Q: The target is a DUF3572 domain-containing protein from Alphaproteobacteria.

Target sequence: MTRSVETPPGGAAHGLAIQGLSFIAEDMDRLGQFLALSGFGPAELRARAGDPAFLGGVLDFLLSDEALVVAFADWAAVDPASVLALRQKLPGGSIE

Starting minibinder: PKIYTTFERRLLARFAILSAISPNKKLAERLLKTIKKYIKDASPENKEEFERQYKELEEKVKQQ

All structures here are modeled, so every effect on binding is a prediction, not a measurement.

How does a candidate with the binder substitutions A13M, I21V and Y38E fare?

A: Originally, A13 touches target L35, I21 meets target I18, and Y38 lies against target M28. The candidate underperforms in silico, so the starting design remains the incumbent. M13 adds target L31, G41, P42 and L45, V21 keeps I18, and E38 only grazes M28. Binder R14 loses its hydrogen bond to target D27, and binder T34 leaves target E26. Methionine may crowd the interface, but no substitution is isolated.

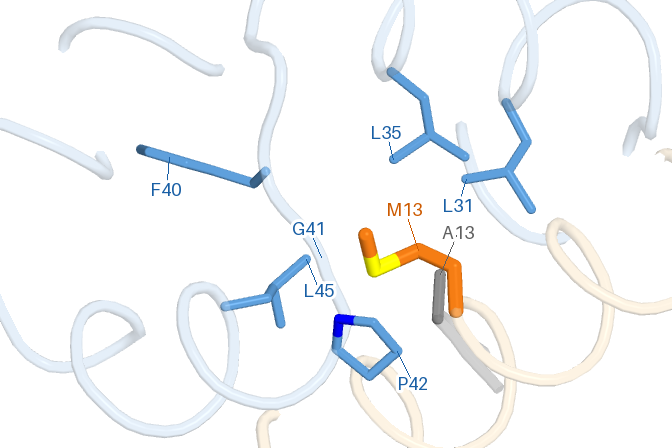
A13M near target L31, L35, P42 and L45, with the old side chain gray, the new one orange and target residues blue. Dashes in these pictures mark polar contacts in a single prediction; the discussion ignores those that don't recur across predictions.

Q: What about L27M?

A: L27, on the binder's second helix, nestles among target I18, Q19, S22 and W75. The substitution is predicted to be deleterious and is dropped. Methionine loses W75 while keeping the others, suggesting that branched leucine fits this patch better.

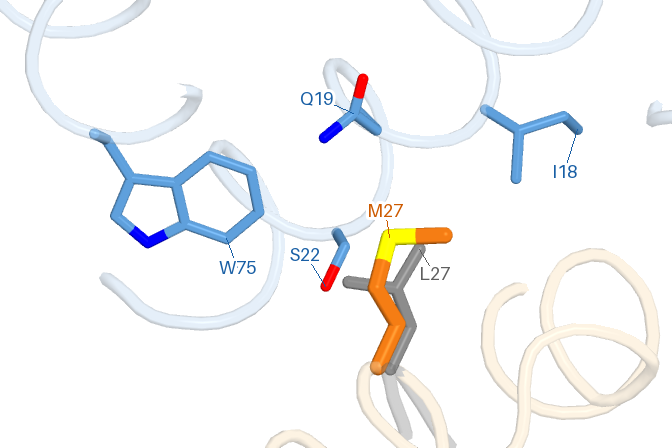
L27M with target I18, Q19, S22 and W75.

Q: And A16F, on the first helix?

A: Binder A16 sits against target P42, L45 and R46. This candidate comes out level in the prediction, and alanine stays. Phenylalanine keeps P42 and R46 but loses L45, while binder A13 loses target L35. The extra bulk apparently buys nothing.

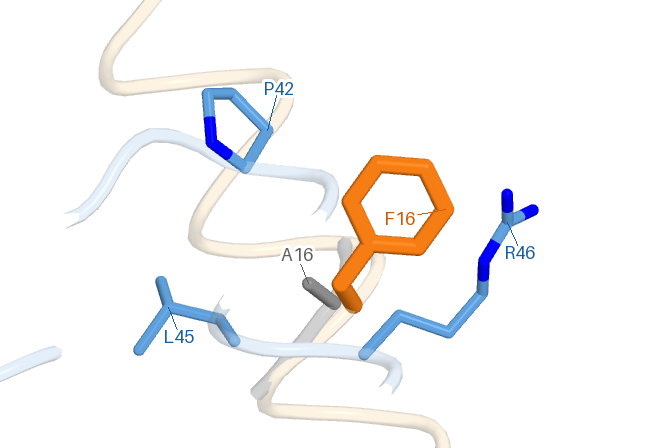
A16F beside target P42, L45 and R46.

Q: What happens with I17F, S19L and R30F together?

A: Binder I17 contacts target L21, A25 and L45, and S19 skims target R46. Binder R30 touches target W75 and forms a salt bridge with target E26. The candidate falls far behind in the prediction and is discarded. Its placement on the target is too uncertain to describe contacts. An oversized ring at 17 or the missing charge at 30 could be responsible.

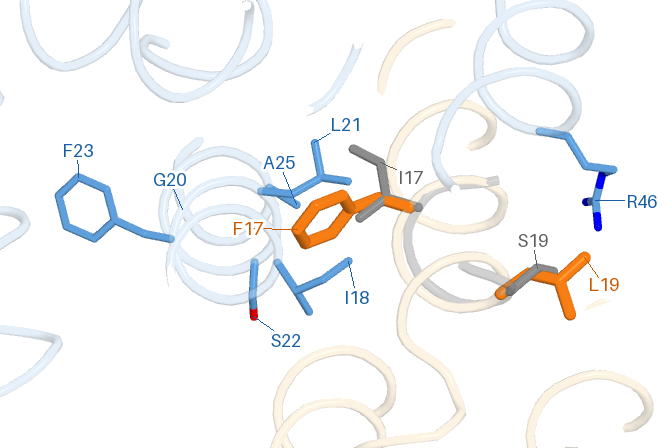
I17F and S19L laid onto the incumbent's pose, near target I18, L21, S22, A25 and R46.

Q: How does S19E do?

A: Binder S19, on the first helix, has only that glancing contact with target R46. The candidate outperforms the starting design in silico and becomes the incumbent. Glutamate lies along R46 and forms a salt bridge with it, so its greater reach and complementary charge probably explain the gain.

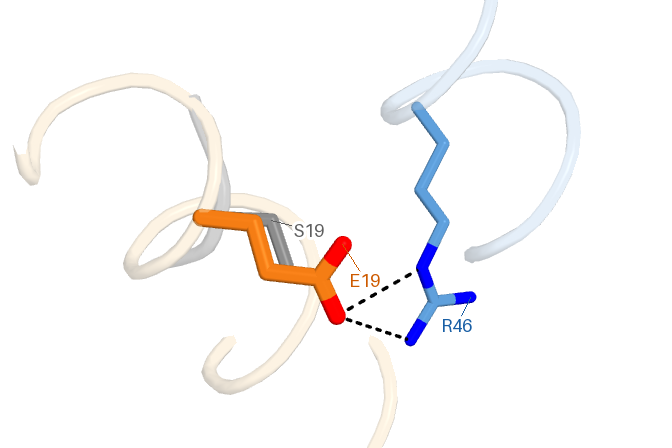
S19E next to target R46.

Q: What does I21V do alone?

A: Binder I21 rests against target I18. The substitution is predicted to be neutral and is not kept. Valine still reaches I18, so the smaller branched side chain seems sufficient.

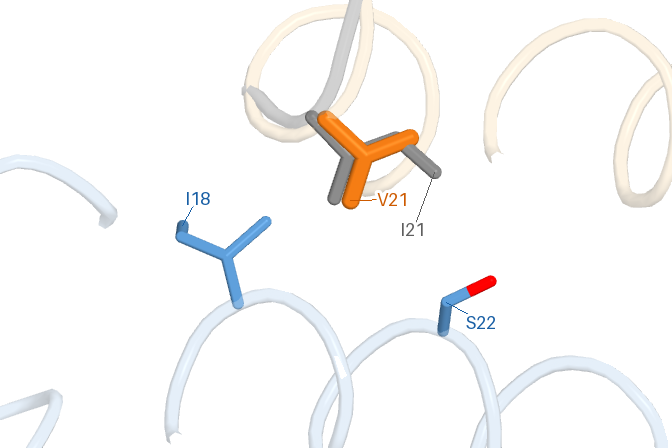
I21V with target I18 and S22.

Q: And R14Q?

A: R14, on the binder's first helix, hydrogen-bonds to the backbone of target A25 and D27 and leans on target M28 and L31. This candidate is expected to be a stronger binder and takes over, carrying S19E along. Glutamine keeps everything except the D27 bond. The contacts don't explain the gain, though a smaller, uncharged side chain may be easier to bury beside these nonpolar residues.

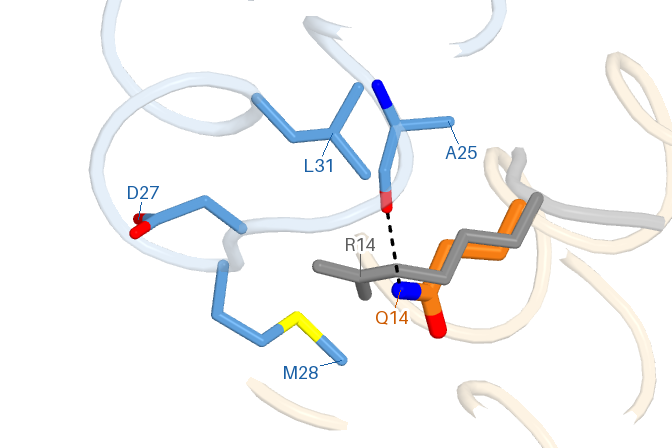
R14Q among target A25, D27, M28 and L31.

Q: What comes of combining L11V, L12V and L27S?

A: In the incumbent, L11 touches target M28, L12 touches target P42, and L27 covers target I18, Q19, S22 and W75. The candidate underperforms by a wide margin in silico and is set aside. V12 keeps P42, but V11 only brushes M28, and S27 retains just a trace of S22, which binder I21 now touches. Losing leucine's nonpolar bulk at 27 is a plausible cause, though the valines may contribute.

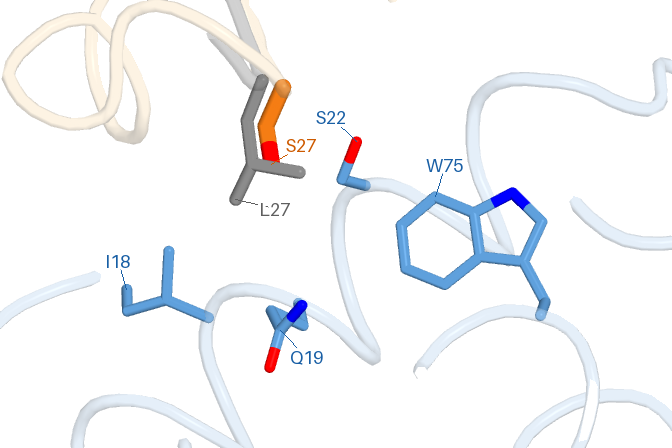
L27S with target I18, Q19, S22 and W75.

Q: How about E45F?

A: Binder E45 lies in a loop with no consistent target contact. The candidate matches the incumbent in silico and is not adopted. Phenylalanine finds no lasting partner either, presumably because the loop is too distant.

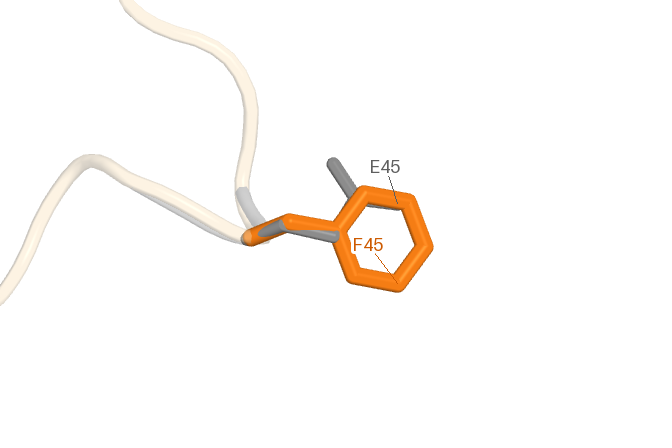
E45F, with no target residue close enough to draw.

Q: What is the effect of L12M?

A: L12, on the binder's first helix, meets target P42. The prediction puts the two designs about even, so leucine stays. Methionine makes the same contact, suggesting that either nonpolar side chain serves.

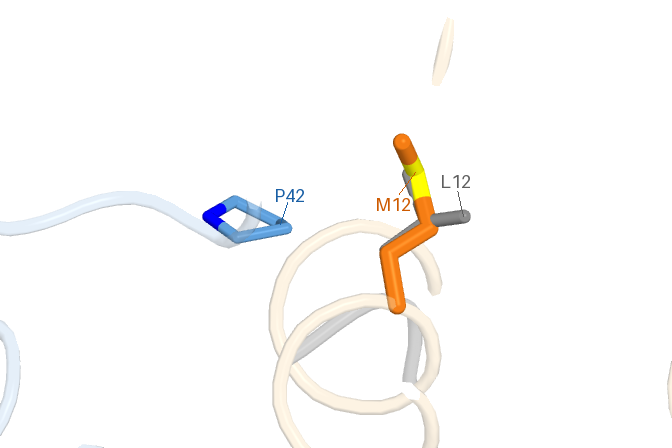
L12M beside target P42.

Q: What about A13S, T34V and Y38E together?

A: Binder A13 touches target L35, while T34 and Y38, on the second helix, touch target E26 and M28 respectively. The combination is predicted to be beneficial, and all three join S19E and R14Q in the incumbent. Each new residue keeps the same partner, so the contacts offer no explanation, and none can be credited alone. Y38E also appears in the first candidate, so its own effect is unclear.

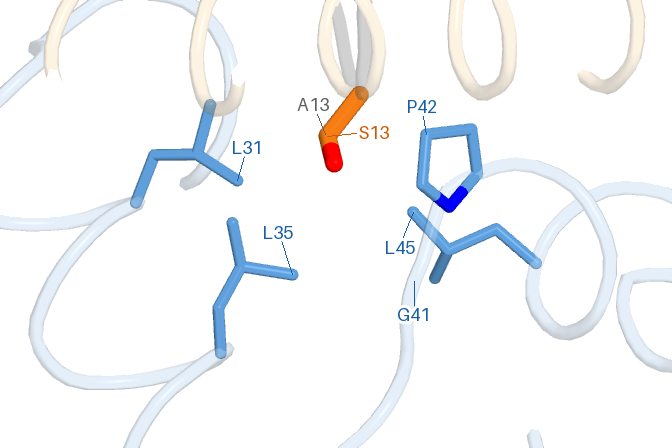
A13S near target L31, L35, G41, P42 and L45.

Q: And L31N in the binder?

A: This second-helix leucine lies over target A25 and E26. The candidate is expected to be a weaker binder, and the incumbent stands. Asparagine gives up both contacts and hydrogen-bonds to target S22, while binder L11 loses target M28. The new polar bond probably cannot repay the lost nonpolar packing.

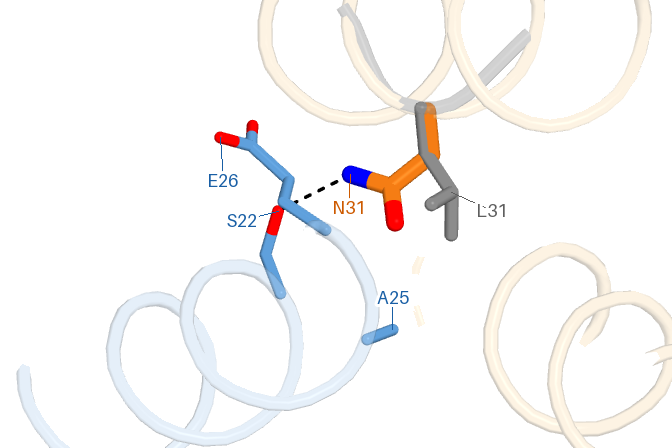
Binder L31N with target S22, A25 and E26.

Q: How does L27A fare?

A: Binder L27 still spans target I18, Q19, S22 and W75. Alanine comes out behind in the prediction, so leucine is retained. Its methyl group scarcely reaches S22 and misses the rest. Together with the methionine and serine candidates, this suggests that the patch needs both leucine's size and its shape.

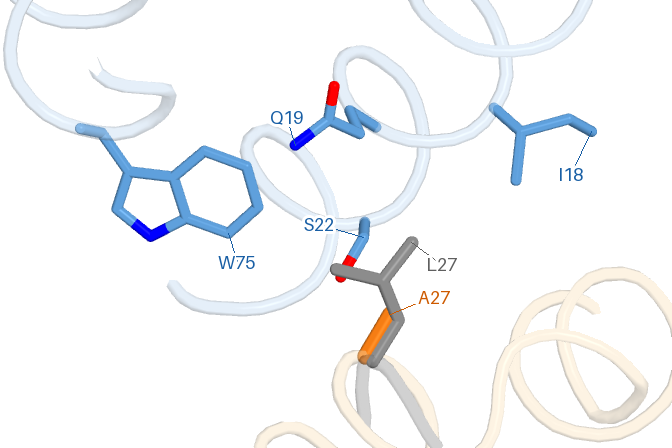
L27A with target I18, Q19, S22 and W75.

Q: What does Q14M do?

A: Binder Q14 hydrogen-bonds to the backbone of target A25 and touches target M28 and L31. The substitution is predicted to be neutral, and glutamine remains. Methionine keeps the packing without the bond, and binder R10 loses its bond to the target M28 backbone. Since both uncharged residues do similarly, shedding arginine's charge or bulk may matter more than hydrogen bonding here.

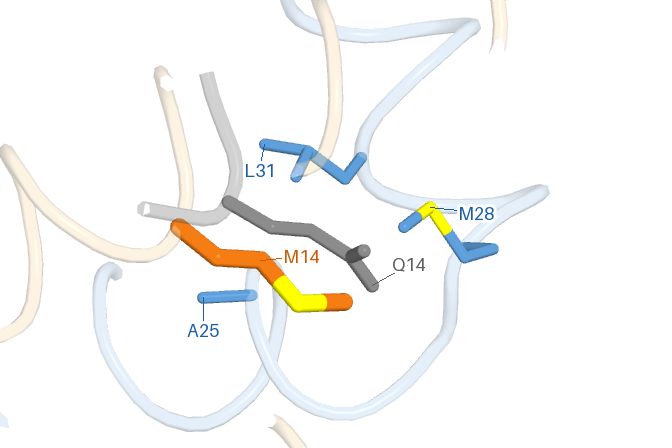
Q14M among target A25, M28 and L31.

Q: And A20V?

A: A20, on the binder's first helix, is just within reach of target A49. This candidate performs much like the incumbent in silico and is not carried forward. Valine contacts A49 more fully, but perhaps buries too little surface to matter.

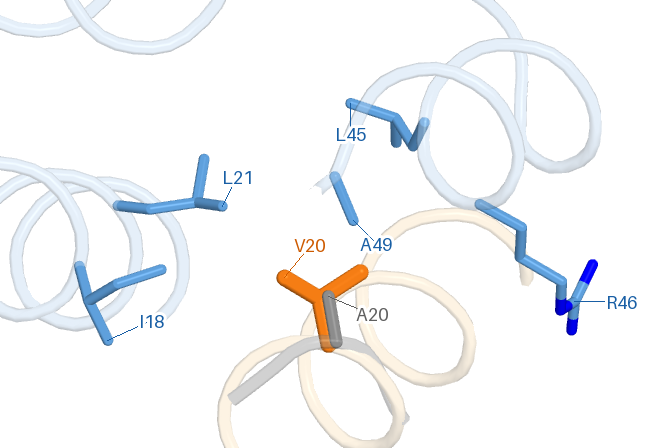
A20V near target I18, L21, L45, R46 and A49.

Q: What happens with L12M, S13A and L27A?

A: In this incumbent, L12 only grazes target P42, S13 touches target L35, and L27 holds target I18, Q19, S22 and W75. The combination is predicted to be strongly deleterious and is rejected. M12 settles against P42 and A13 keeps L35, but A27 has only a faint contact with S22. Emptying that patch likely accounts for part of the loss. The drop is larger than with L27A alone, so the other substitutions may add to it, though their contacts don't show how.

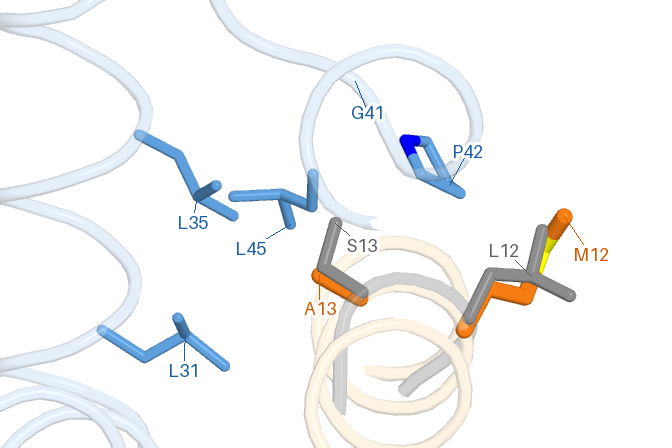
S13A and L12M near target L31, L35, G41, P42 and L45.

Q: Which design is best overall?

A: The incumbent carrying A13S, R14Q, S19E, T34V and Y38E. It comes out far ahead of the starting design in the prediction, and its interface is modeled with confidence.

Final sequence: PKIYTTFERRLLSQFAILEAISPNKKLAERLLKVIKKEIKDASPENKEEFERQYKELEEKVKQQ

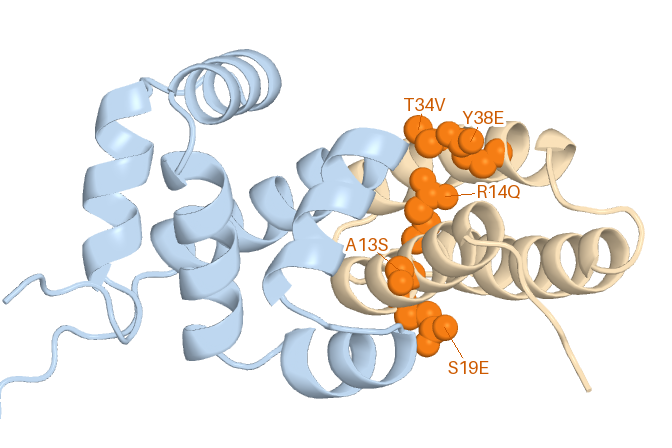
The final complex, with the target pale blue, the binder pale orange and side chains that differ from the start as orange spheres.

Q: What does this target want from a binder?

A: On the binder's second helix, the predictions favor leucine at 27, against target I18, Q19, S22 and W75, and leucine at 31, over target A25 and E26. On the first helix, they favor glutamate at 19 to pair with target R46, and uncharged glutamine or methionine at 14, beside target M28 and L31. Binder S13, V34 and E38 are favored as a set.

The modeled interface also rests on binder F7, R10 and L11 around target M28, binder I17 against target L21, A25 and L45, and binder R30 paired with target E26, though none of these is varied alone. Alanine suffices at binder position 16, and isoleucine or valine at 21.

The predictions argue against replacing binder L27 with a small or unbranched side chain, putting polar asparagine at 31, or combining aromatic rings at 17 and 30 with leucine at 19. Extra nonpolar bulk at 16, 20 or loop position 45 brings no predicted gain.